# Nanobody substitutions at a helical site on a Myxococcales arsenate reductase family protein

The site posed a mixed chemical problem. Its helices and adjoining loops placed leucine, valine and proline side chains among acidic and basic ones, so a binder had to cover nonpolar surface without stranding the polar groups beside it. The target was an arsenate reductase family protein from a Myxococcales bacterium, possibly a single domain of it, and the binder was a 112-residue nanobody. All structures and binding effects described here were computed, and none was checked by experiment.

Target sequence: MITLYGIPNCGSVKKAKDWLKDKGIDFQEVNWKKRPITRSEMSRFVEVKGLDVILNRRGMTWRKLGLKDQNLSPGELLDQLLEHQGLMKRPVIDKGGALIVGYDADAYEDFF

Starting nanobody: EVQLVESGGGLVQAGGSLRLSCVASGITISTHLMAWYRQPPGNERDWVATIWGRSLEYADSVKGRFTVSRDNAKNTLYLQMNSLEPEDTATYYCWDWLNRIWGQGTLVTVSS

Folding the sequences together gives this model.
């Protein structure tokens, strides 16, 4: 089972979906605006890939919240991710427990 | 039912060492974000250290003196505290981020 997590109006998400469809790869799509990432799912994403991979420190949500200047513990950063899921890099694709984050066609060739 | 039970606290002279233990039941600590917090007398609970996956993080006040670790076979989280200072006097708690569960705490008193 392959599951793609993201939002539909994101260029990286569209590129990832188009790549999968072009390769004939079936997947389930989760739109986290309609069904937010759960606490259990977020815990697993960060366990598998690490907070630095999952968290988008270069995006507008990160800047708006002023998180760079706060000395947040890892648990507090995870709380922020749960509350403001725009902080996540996208998409997150789960292939049988293995994760890949973002769109990179060369990395996709090795992963899928 | 998830339970966390701390032990190993006590009275120690400044410059001394203690090792705290947190025995978990109802969870597998190796897959969770686990943390140590401390509450000095008359103060709020402060973050001390976090372990999850292969990641370790420490509060600035304890870096180089404290080490968090775990023994997965015993489902036990440890905090090794070296070069203790009177300011380290507190009740120490372990914390499971995923389930939002605290232990009951273990008191550490550091005398000058």
């Amino acid at each position: 089972m392959i599951t793609l997590y993201g939002i539909p109006n994101c260029g990286s998400v569209k590129k990832a979906k188009d790549w999968l469809k072009d390769k004939g790869i079936d997947f389930q799509e989760v739109n986290w605006k309609k069904r937010p990432i759960t606490r259990s799912e977020m815990s697993r994403f960060v366990e598998v890939k690490g907070l630095d991979v999952i968290l988008n420190r270069r995006g507008m949500t990160w800047r708006k919240l002023g998180l760079k200047d706060q000395n947040l513990s890892p648990g507090e950063l995870l709380d922020q991710l749960l509350e403001h899921q725009g902080l996540m890099k996208r998409p997150v694709i789960d292939k049988g427990g293995a994760l890949i984050v973002g769109y990179d066609a060369d990395a996709y060739e090795d992963f899928f | 039912e998830v339970q966390l039970v701390e032990s190993g606290g006590g009275l120690v002279q400044a410059g001394g060492s203690l090792r705290l233990s947190c025995v978990a039941s109802g969870i597998t600590i190796s897959t969770h974000l686990m943390a140590w917090y401390r509450q000095p007398p008359g103060n709020e609970r402060d973050w001390v250290a976090t372990i999850w996956g292969r990641s370790l993080e420490y509060a600035d006040s304890v870096k180089g003196r404290f080490t968090v670790s775990r023994d997965n076979a015993k489902n036990t989280l440890y905090l090794q505290m070296n070069s203790l200072e009177p300011e380290d006097t507190a009740t120490y708690y372990c914390w499971d981020w995923l389930n939002r569960i605290w232990g009951q705490g273990t008191l550490v008193t550091v005398s000058s």

Residues were numbered sequentially along each chain, without an antibody numbering scheme. In the starting model, binder residues L33, W47, T50, W52 and E57 gathered around target P74. In the binder's CDR3, W97 lay against target R39, S43, G75, L78 and L82 and hydrogen-bonded to D79 and the G75 backbone, while L98 and R100 also met R39. Each design made one substitution in the parent sequence, meaning the best sequence up to that point, and was compared with it.

## W to F at position 52

Changing W to F at position 52, in CDR2, improved the modelled interface. The tryptophan had rested on target V46 and P74, whereas the phenylalanine kept V46 and exchanged P74 for S43 and E47. The smaller ring probably sat more comfortably along this helix while still covering the valine. This design became the parent sequence.

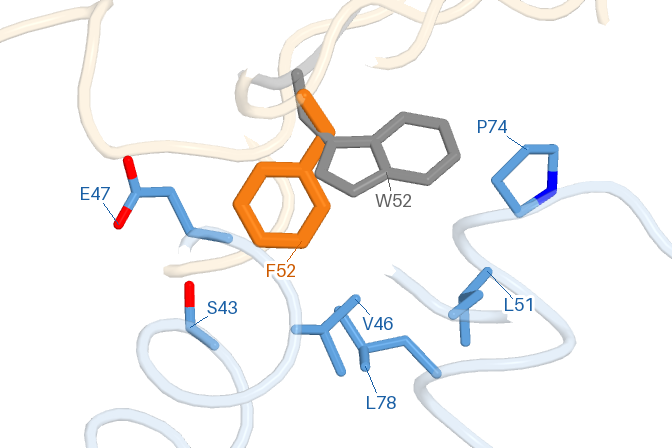
W to F at position 52 near target S43, V46, E47 and P74, with the old side chain in gray, the new one in orange and target residues in blue. In every panel, a dashed line is a polar contact in that particular model; the description keeps to bonds found in a majority of the models.

## S to F at position 55

Replacing S with F at position 55, also in CDR2, left predicted binding essentially unchanged. The serine had no stable partner, and the new ring reached target K49 and G50. Binder F52, however, left target S43 and E47 for L51, which may have offset the gain. The substitution was not kept.

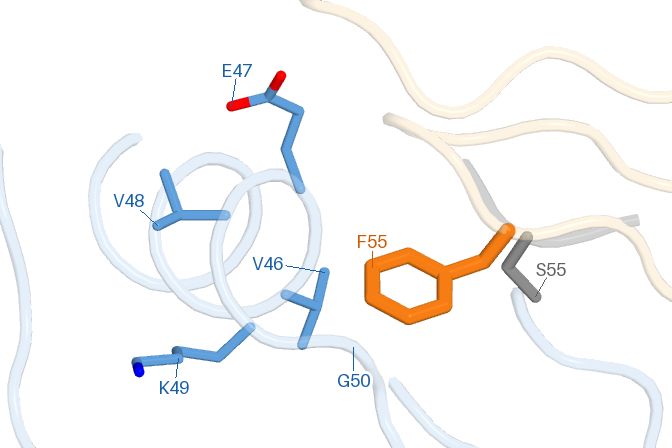
S to F at position 55, with target residues V46 through G50.

## T to V at position 50

The predicted effect of T to V at position 50 was strongly negative. Both CDR2 side chains lay against target P74, so the contacts did not explain the loss. The two are nearly the same shape, which suggested a role for the threonine hydroxyl, perhaps within the nanobody itself.

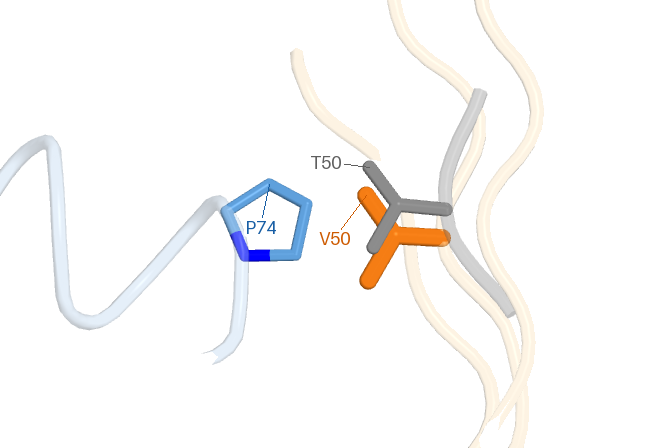
T to V at position 50, beside target P74.

## E to Y at position 57

With E changed to Y at position 57, the nanobody was predicted to bind more tightly. The CDR2 glutamate had touched only target P74. The tyrosine covered both P74 and L51 and hydrogen-bonded to the L51 backbone, a plausible match between a hydroxyl-tipped ring and a nonpolar patch with an exposed peptide group.

Elsewhere, binder Y37 gained a hydrogen bond to target S73, R100 formed a salt bridge with target D79, and W97 settled against D79. W97 gave up its backbone hydrogen bond to target R39 and its contact with S43, and L98 left target S40. The new parent sequence carried F52 and Y57.

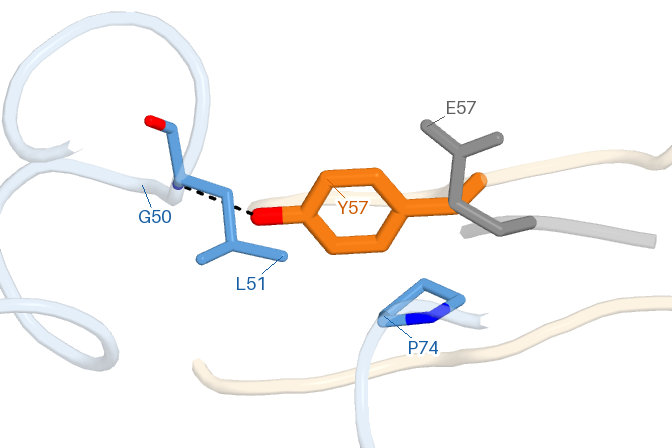
E to Y at position 57, with target G50, L51 and P74.

## R to Y at position 54

Substituting R to Y at position 54 had a neutral predicted effect. Each side chain only grazed target E47, consistent with a peripheral CDR2 position, although binder L98 lost its packing against target R39. The arginine was retained.

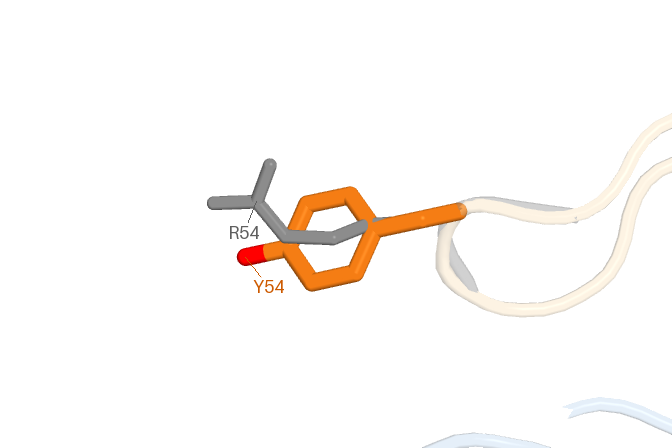
R to Y at position 54, with no target residue near enough to be drawn.

## W to V at position 97

The change from W to V at position 97 produced a far poorer predicted binder. The CDR3 tryptophan had spanned target R39, G75, L78, D79 and L82, with hydrogen bonds to D79 and the G75 backbone. With valine, the nanobody could not be placed reliably on the target. A short side chain with no polar group presumably could not replace this anchor.

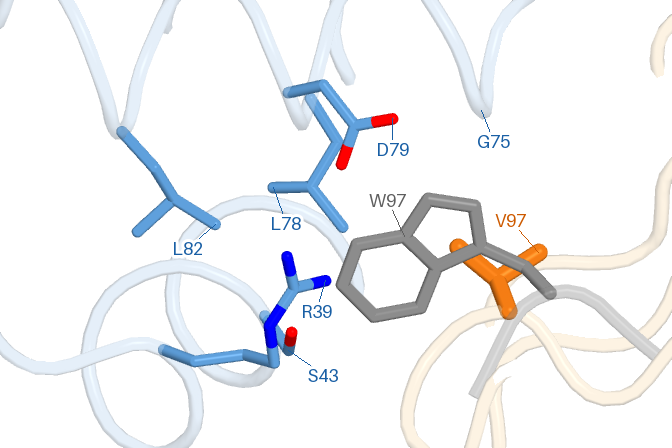
W to V at position 97, with target R39, S43, G75, L78, D79 and L82.

## S to D at position 55

Changing S to D at position 55 was predicted to weaken binding. Like the serine in the current parent sequence, the aspartate only brushed target G50, so it added a charge without an evident partner. The hydrogen bonds from binder Y37 to target S73 and from binder Y57 to target L51 disappeared. New contacts of binder W97 and R100 with target R39 apparently did not compensate.

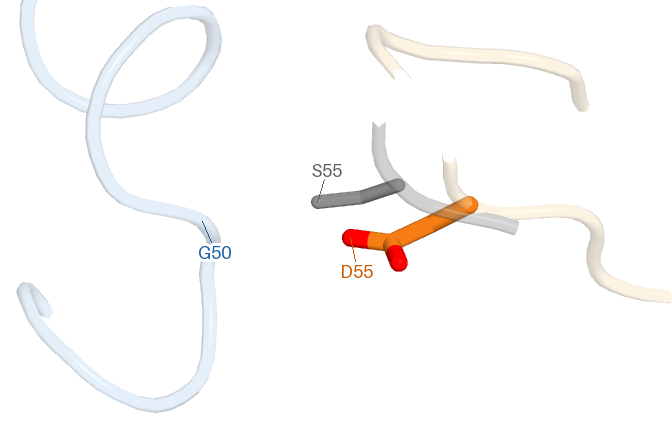
S to D at position 55, beside target G50.

## G to Q at position 53

The modelled interface deteriorated sharply with G to Q at position 53. The CDR2 glycine had hardly reached target E47, whereas glutamine lay against it and hydrogen-bonded to its backbone. Yet binder F52 lost target S43, and Y57 lost both its packing and its hydrogen bond at target L51. The added side chain may have displaced the loop, at a cost greater than the local gain.

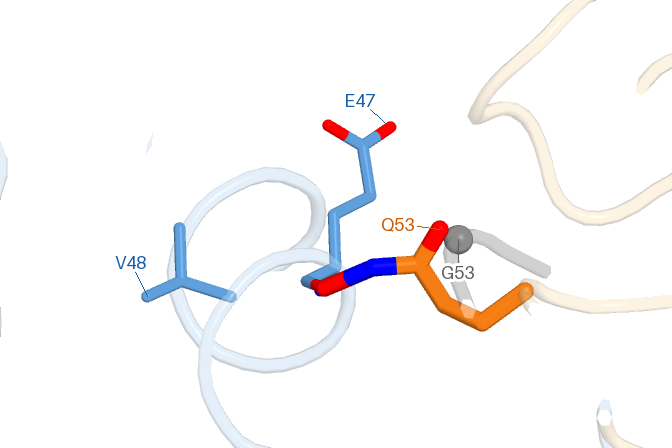
G to Q at position 53, with target E47 and V48.

## G to Y at position 53

With G to Y at position 53, the design was predicted to bind much more weakly. The tyrosine turned a marginal contact with target E47 into packing and a hydrogen bond. Binder F52 again lost target S43, Y57 lost its hydrogen bond to target L51, and L33 left target G75. As with glutamine, the loop seemed unable to accept a large side chain here without disturbing its neighbors.

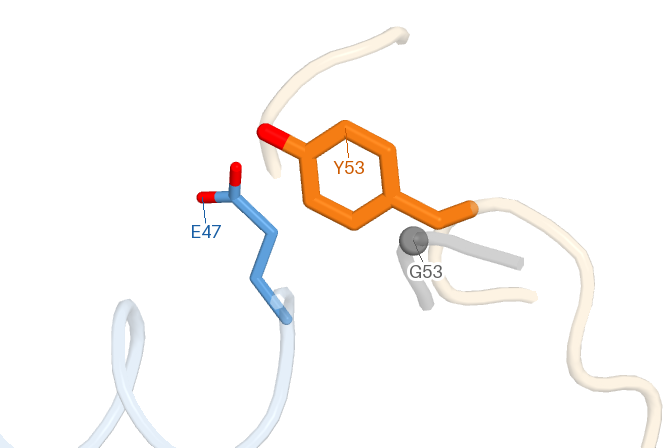
G to Y at position 53, beside target E47.

## Y to I at position 57

Replacing Y with I at position 57 had a large negative predicted effect. Isoleucine kept the contact with target P74, but neither covered L51 nor could hydrogen-bond to its backbone. Nonpolar character alone therefore appeared insufficient without the tyrosine's reach and hydroxyl.

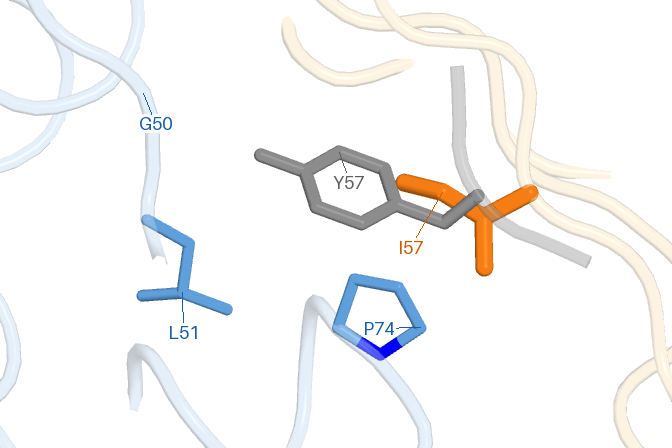
Y to I at position 57, with target G50, L51 and P74.

## S to G at position 55

S to G at position 55 was predicted to weaken binding substantially. Only a faint contact with target G50 was lost locally, but binder Y57 detached from target L51 and Y37 lost its hydrogen bond to target S73. A second glycine close to binder G53 may have made CDR2 too flexible to hold Y57 in place.

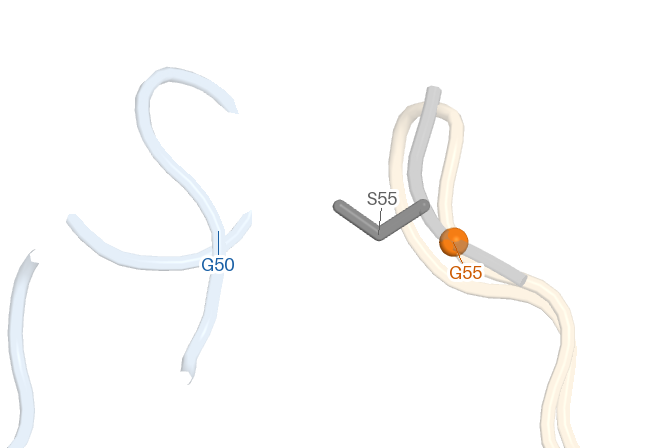
S to G at position 55, beside target G50.

## T to N at position 31

The substitution of T to N at position 31, in CDR1, gave a poorer predicted binder. Asparagine lay more fully against target E47 than threonine had, and binder W97 recovered its earlier interactions with target R39 and S43. However, binder Y57 left target L51 and the bond from Y37 to target S73 was lost. The closer approach to E47 may have shifted the nanobody away from these partners.

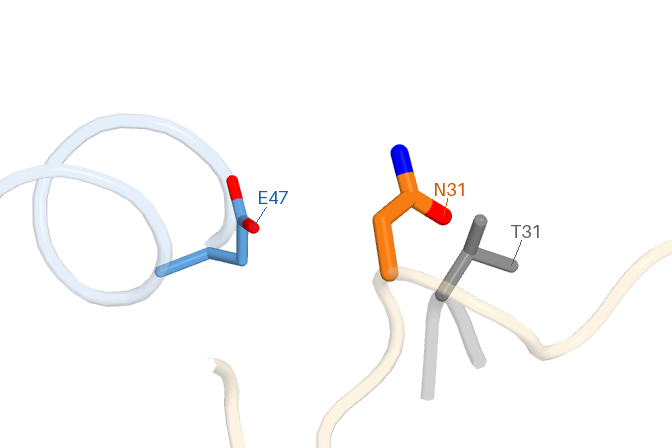
T to N at position 31, beside target E47.

## R to V at position 100

Changing R to V at position 100 caused the modelled interface to deteriorate. The CDR3 arginine had sat near the positive charge of target R39, but had also paired with target D79. Valine removed both interactions and scarcely reached R39, and the hydrogen bonds of binder Y37 and Y57 were lost too. The salt bridge appeared to be worth more than the repulsion cost.

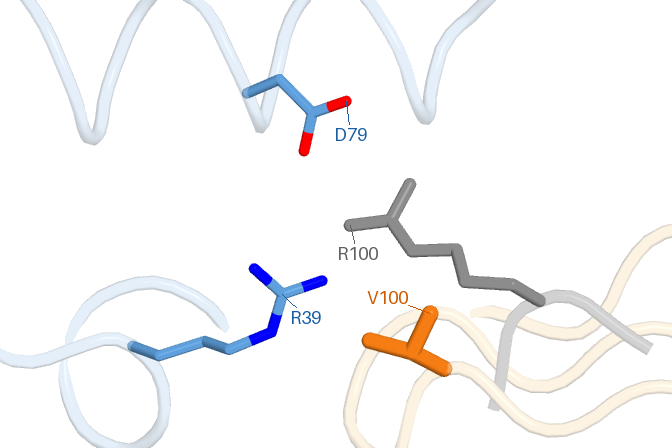
R to V at position 100, with target R39 and D79.

## R to Y at position 100

For R to Y at position 100, the predicted effect was negative and large. Tyrosine packed against target R39 and hydrogen-bonded to both R39 and D79, but could not form the arginine's salt bridge. Binder Y57 also separated from target L51, and Y37 lost its bond to target S73. Together with the valine result, this suggested that positive charge near D79 mattered more than neutral hydrogen bonds.

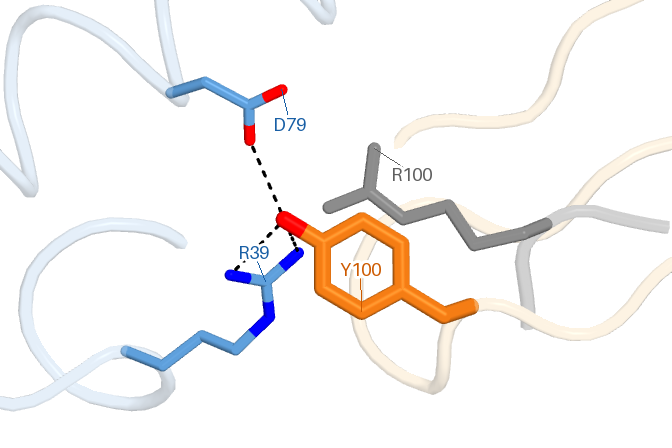
R to Y at position 100, with target R39 and D79.

## Y to Q at position 57

With Y changed to Q at position 57, the design was a much poorer predicted binder. Glutamine touched target P74 but, despite its amide, formed no hydrogen bond to L51 and did not cover it. Binder Y37 also lost its bond to target S73. Glutamate, isoleucine and glutamine had all reached P74 alone, which pointed to engagement of L51 as the tyrosine's likely advantage.

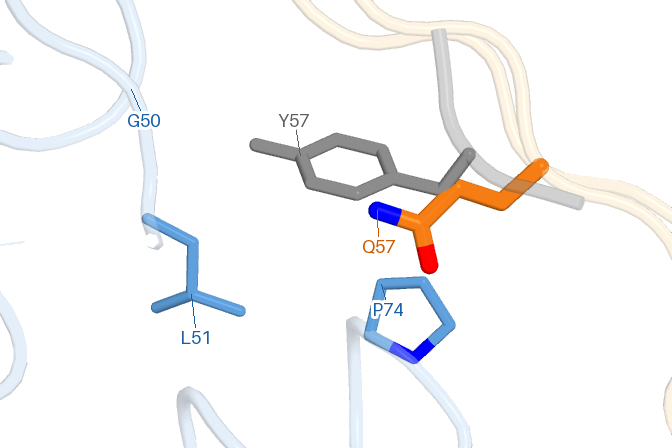
Y to Q at position 57, with target G50, L51 and P74.

## G to R at position 53

G to R at position 53 was predicted to weaken binding greatly. Where glycine had made almost no contact, arginine ran along target E47, V48 and K49 and hydrogen-bonded to their backbones. Once more, binder F52 lost target S43 and Y57 lost target L51. Amide, aromatic and basic side chains had now behaved alike, suggesting that this position depended on glycine's small size or backbone freedom.

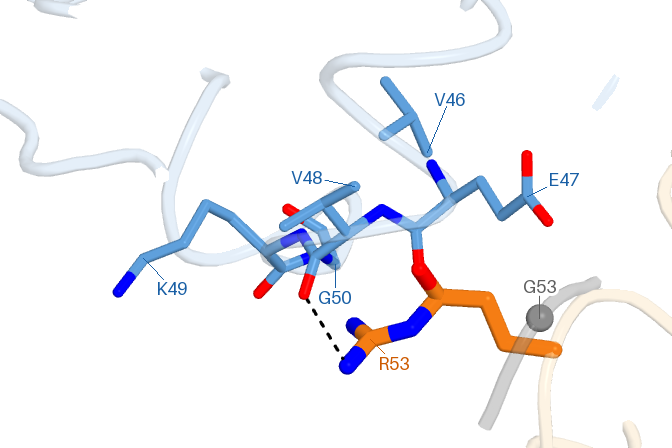
G to R at position 53, with target residues V46 through G50.

## S to F at position 55

Introduced into the parent sequence containing Y57, S to F at position 55 was predicted to strengthen binding. The serine had only skimmed target G50, whereas the ring lay across V48, K49 and G50, and no contacts were lost elsewhere. The same substitution had been neutral alongside binder E57, where it missed V48 and F52 shifted toward target L51. Because the two backgrounds differed only at position 57, Y57 probably held the loop so that both phenylalanines could pack well. The substitution was kept.

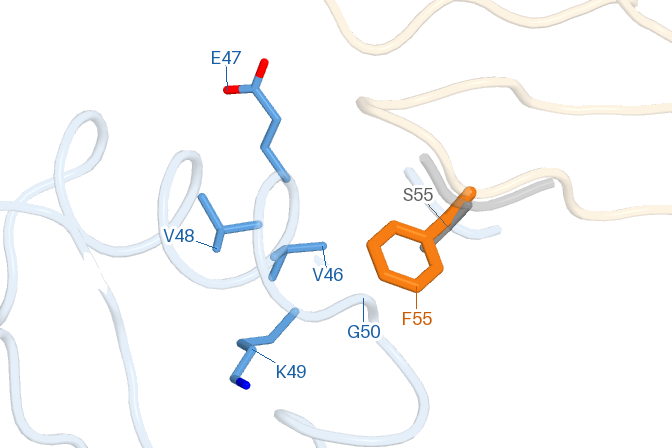
S to F at position 55, with target residues V46 through G50.

## The resulting nanobody

The best design combined W to F at position 52, S to F at position 55 and E to Y at position 57, all in CDR2. It was a far better predicted binder than the starting sequence, and its interface was modelled with confidence. In that model, binder R54 also hydrogen-bonded to the backbone of target V48.

Final nanobody: EVQLVESGGGLVQAGGSLRLSCVASGITISTHLMAWYRQPPGNERDWVATIFGRFLYYADSVKGRFTVSRDNAKNTLYLQMNSLEPEDTATYYCWDWLNRIWGQGTLVTVSS

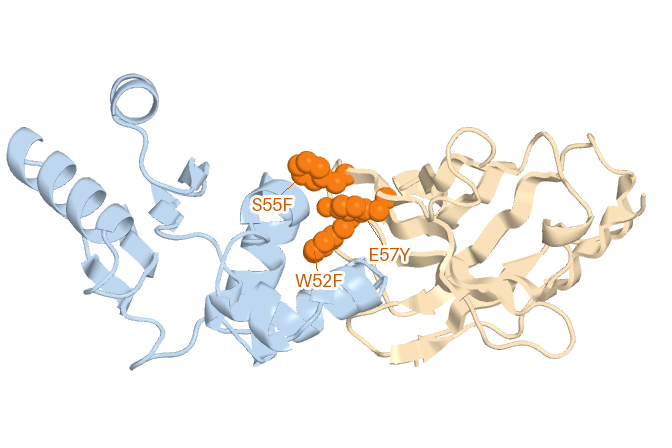
The whole final complex, with the target in pale blue, the binder in pale orange and the side chains that differ from the start as orange spheres.

## What the predictions favored at this site

The predictions favored an aromatic anchor in CDR3 and a row of aromatic rings in CDR2. Binder W97 supplied a broad ring over target L78 and L82, with hydrogen bonds to G75 and D79. Beside it, a positive side chain at binder position 100 was preferred near D79, despite the neighboring R39. In CDR2, phenylalanine at position 52 suited the target helix around V46, and tyrosine at position 57 bridged target P74 and L51 while bonding to the L51 backbone. With that tyrosine present, phenylalanine at position 55 usefully covered target V48 through G50.

The models also preferred keeping binder G53, T50 and T31, while position 54 tolerated either arginine or tyrosine. Changes to avoid were large side chains at position 53, glycine or aspartate at 55, nonaromatic residues at 57, a small side chain at 97 and loss of the charge at 100. Several poorer predicted binders gained local contacts while losing the hydrogen bond from binder Y57 to target L51, so new contacts appeared useful only when the existing interface stayed in place.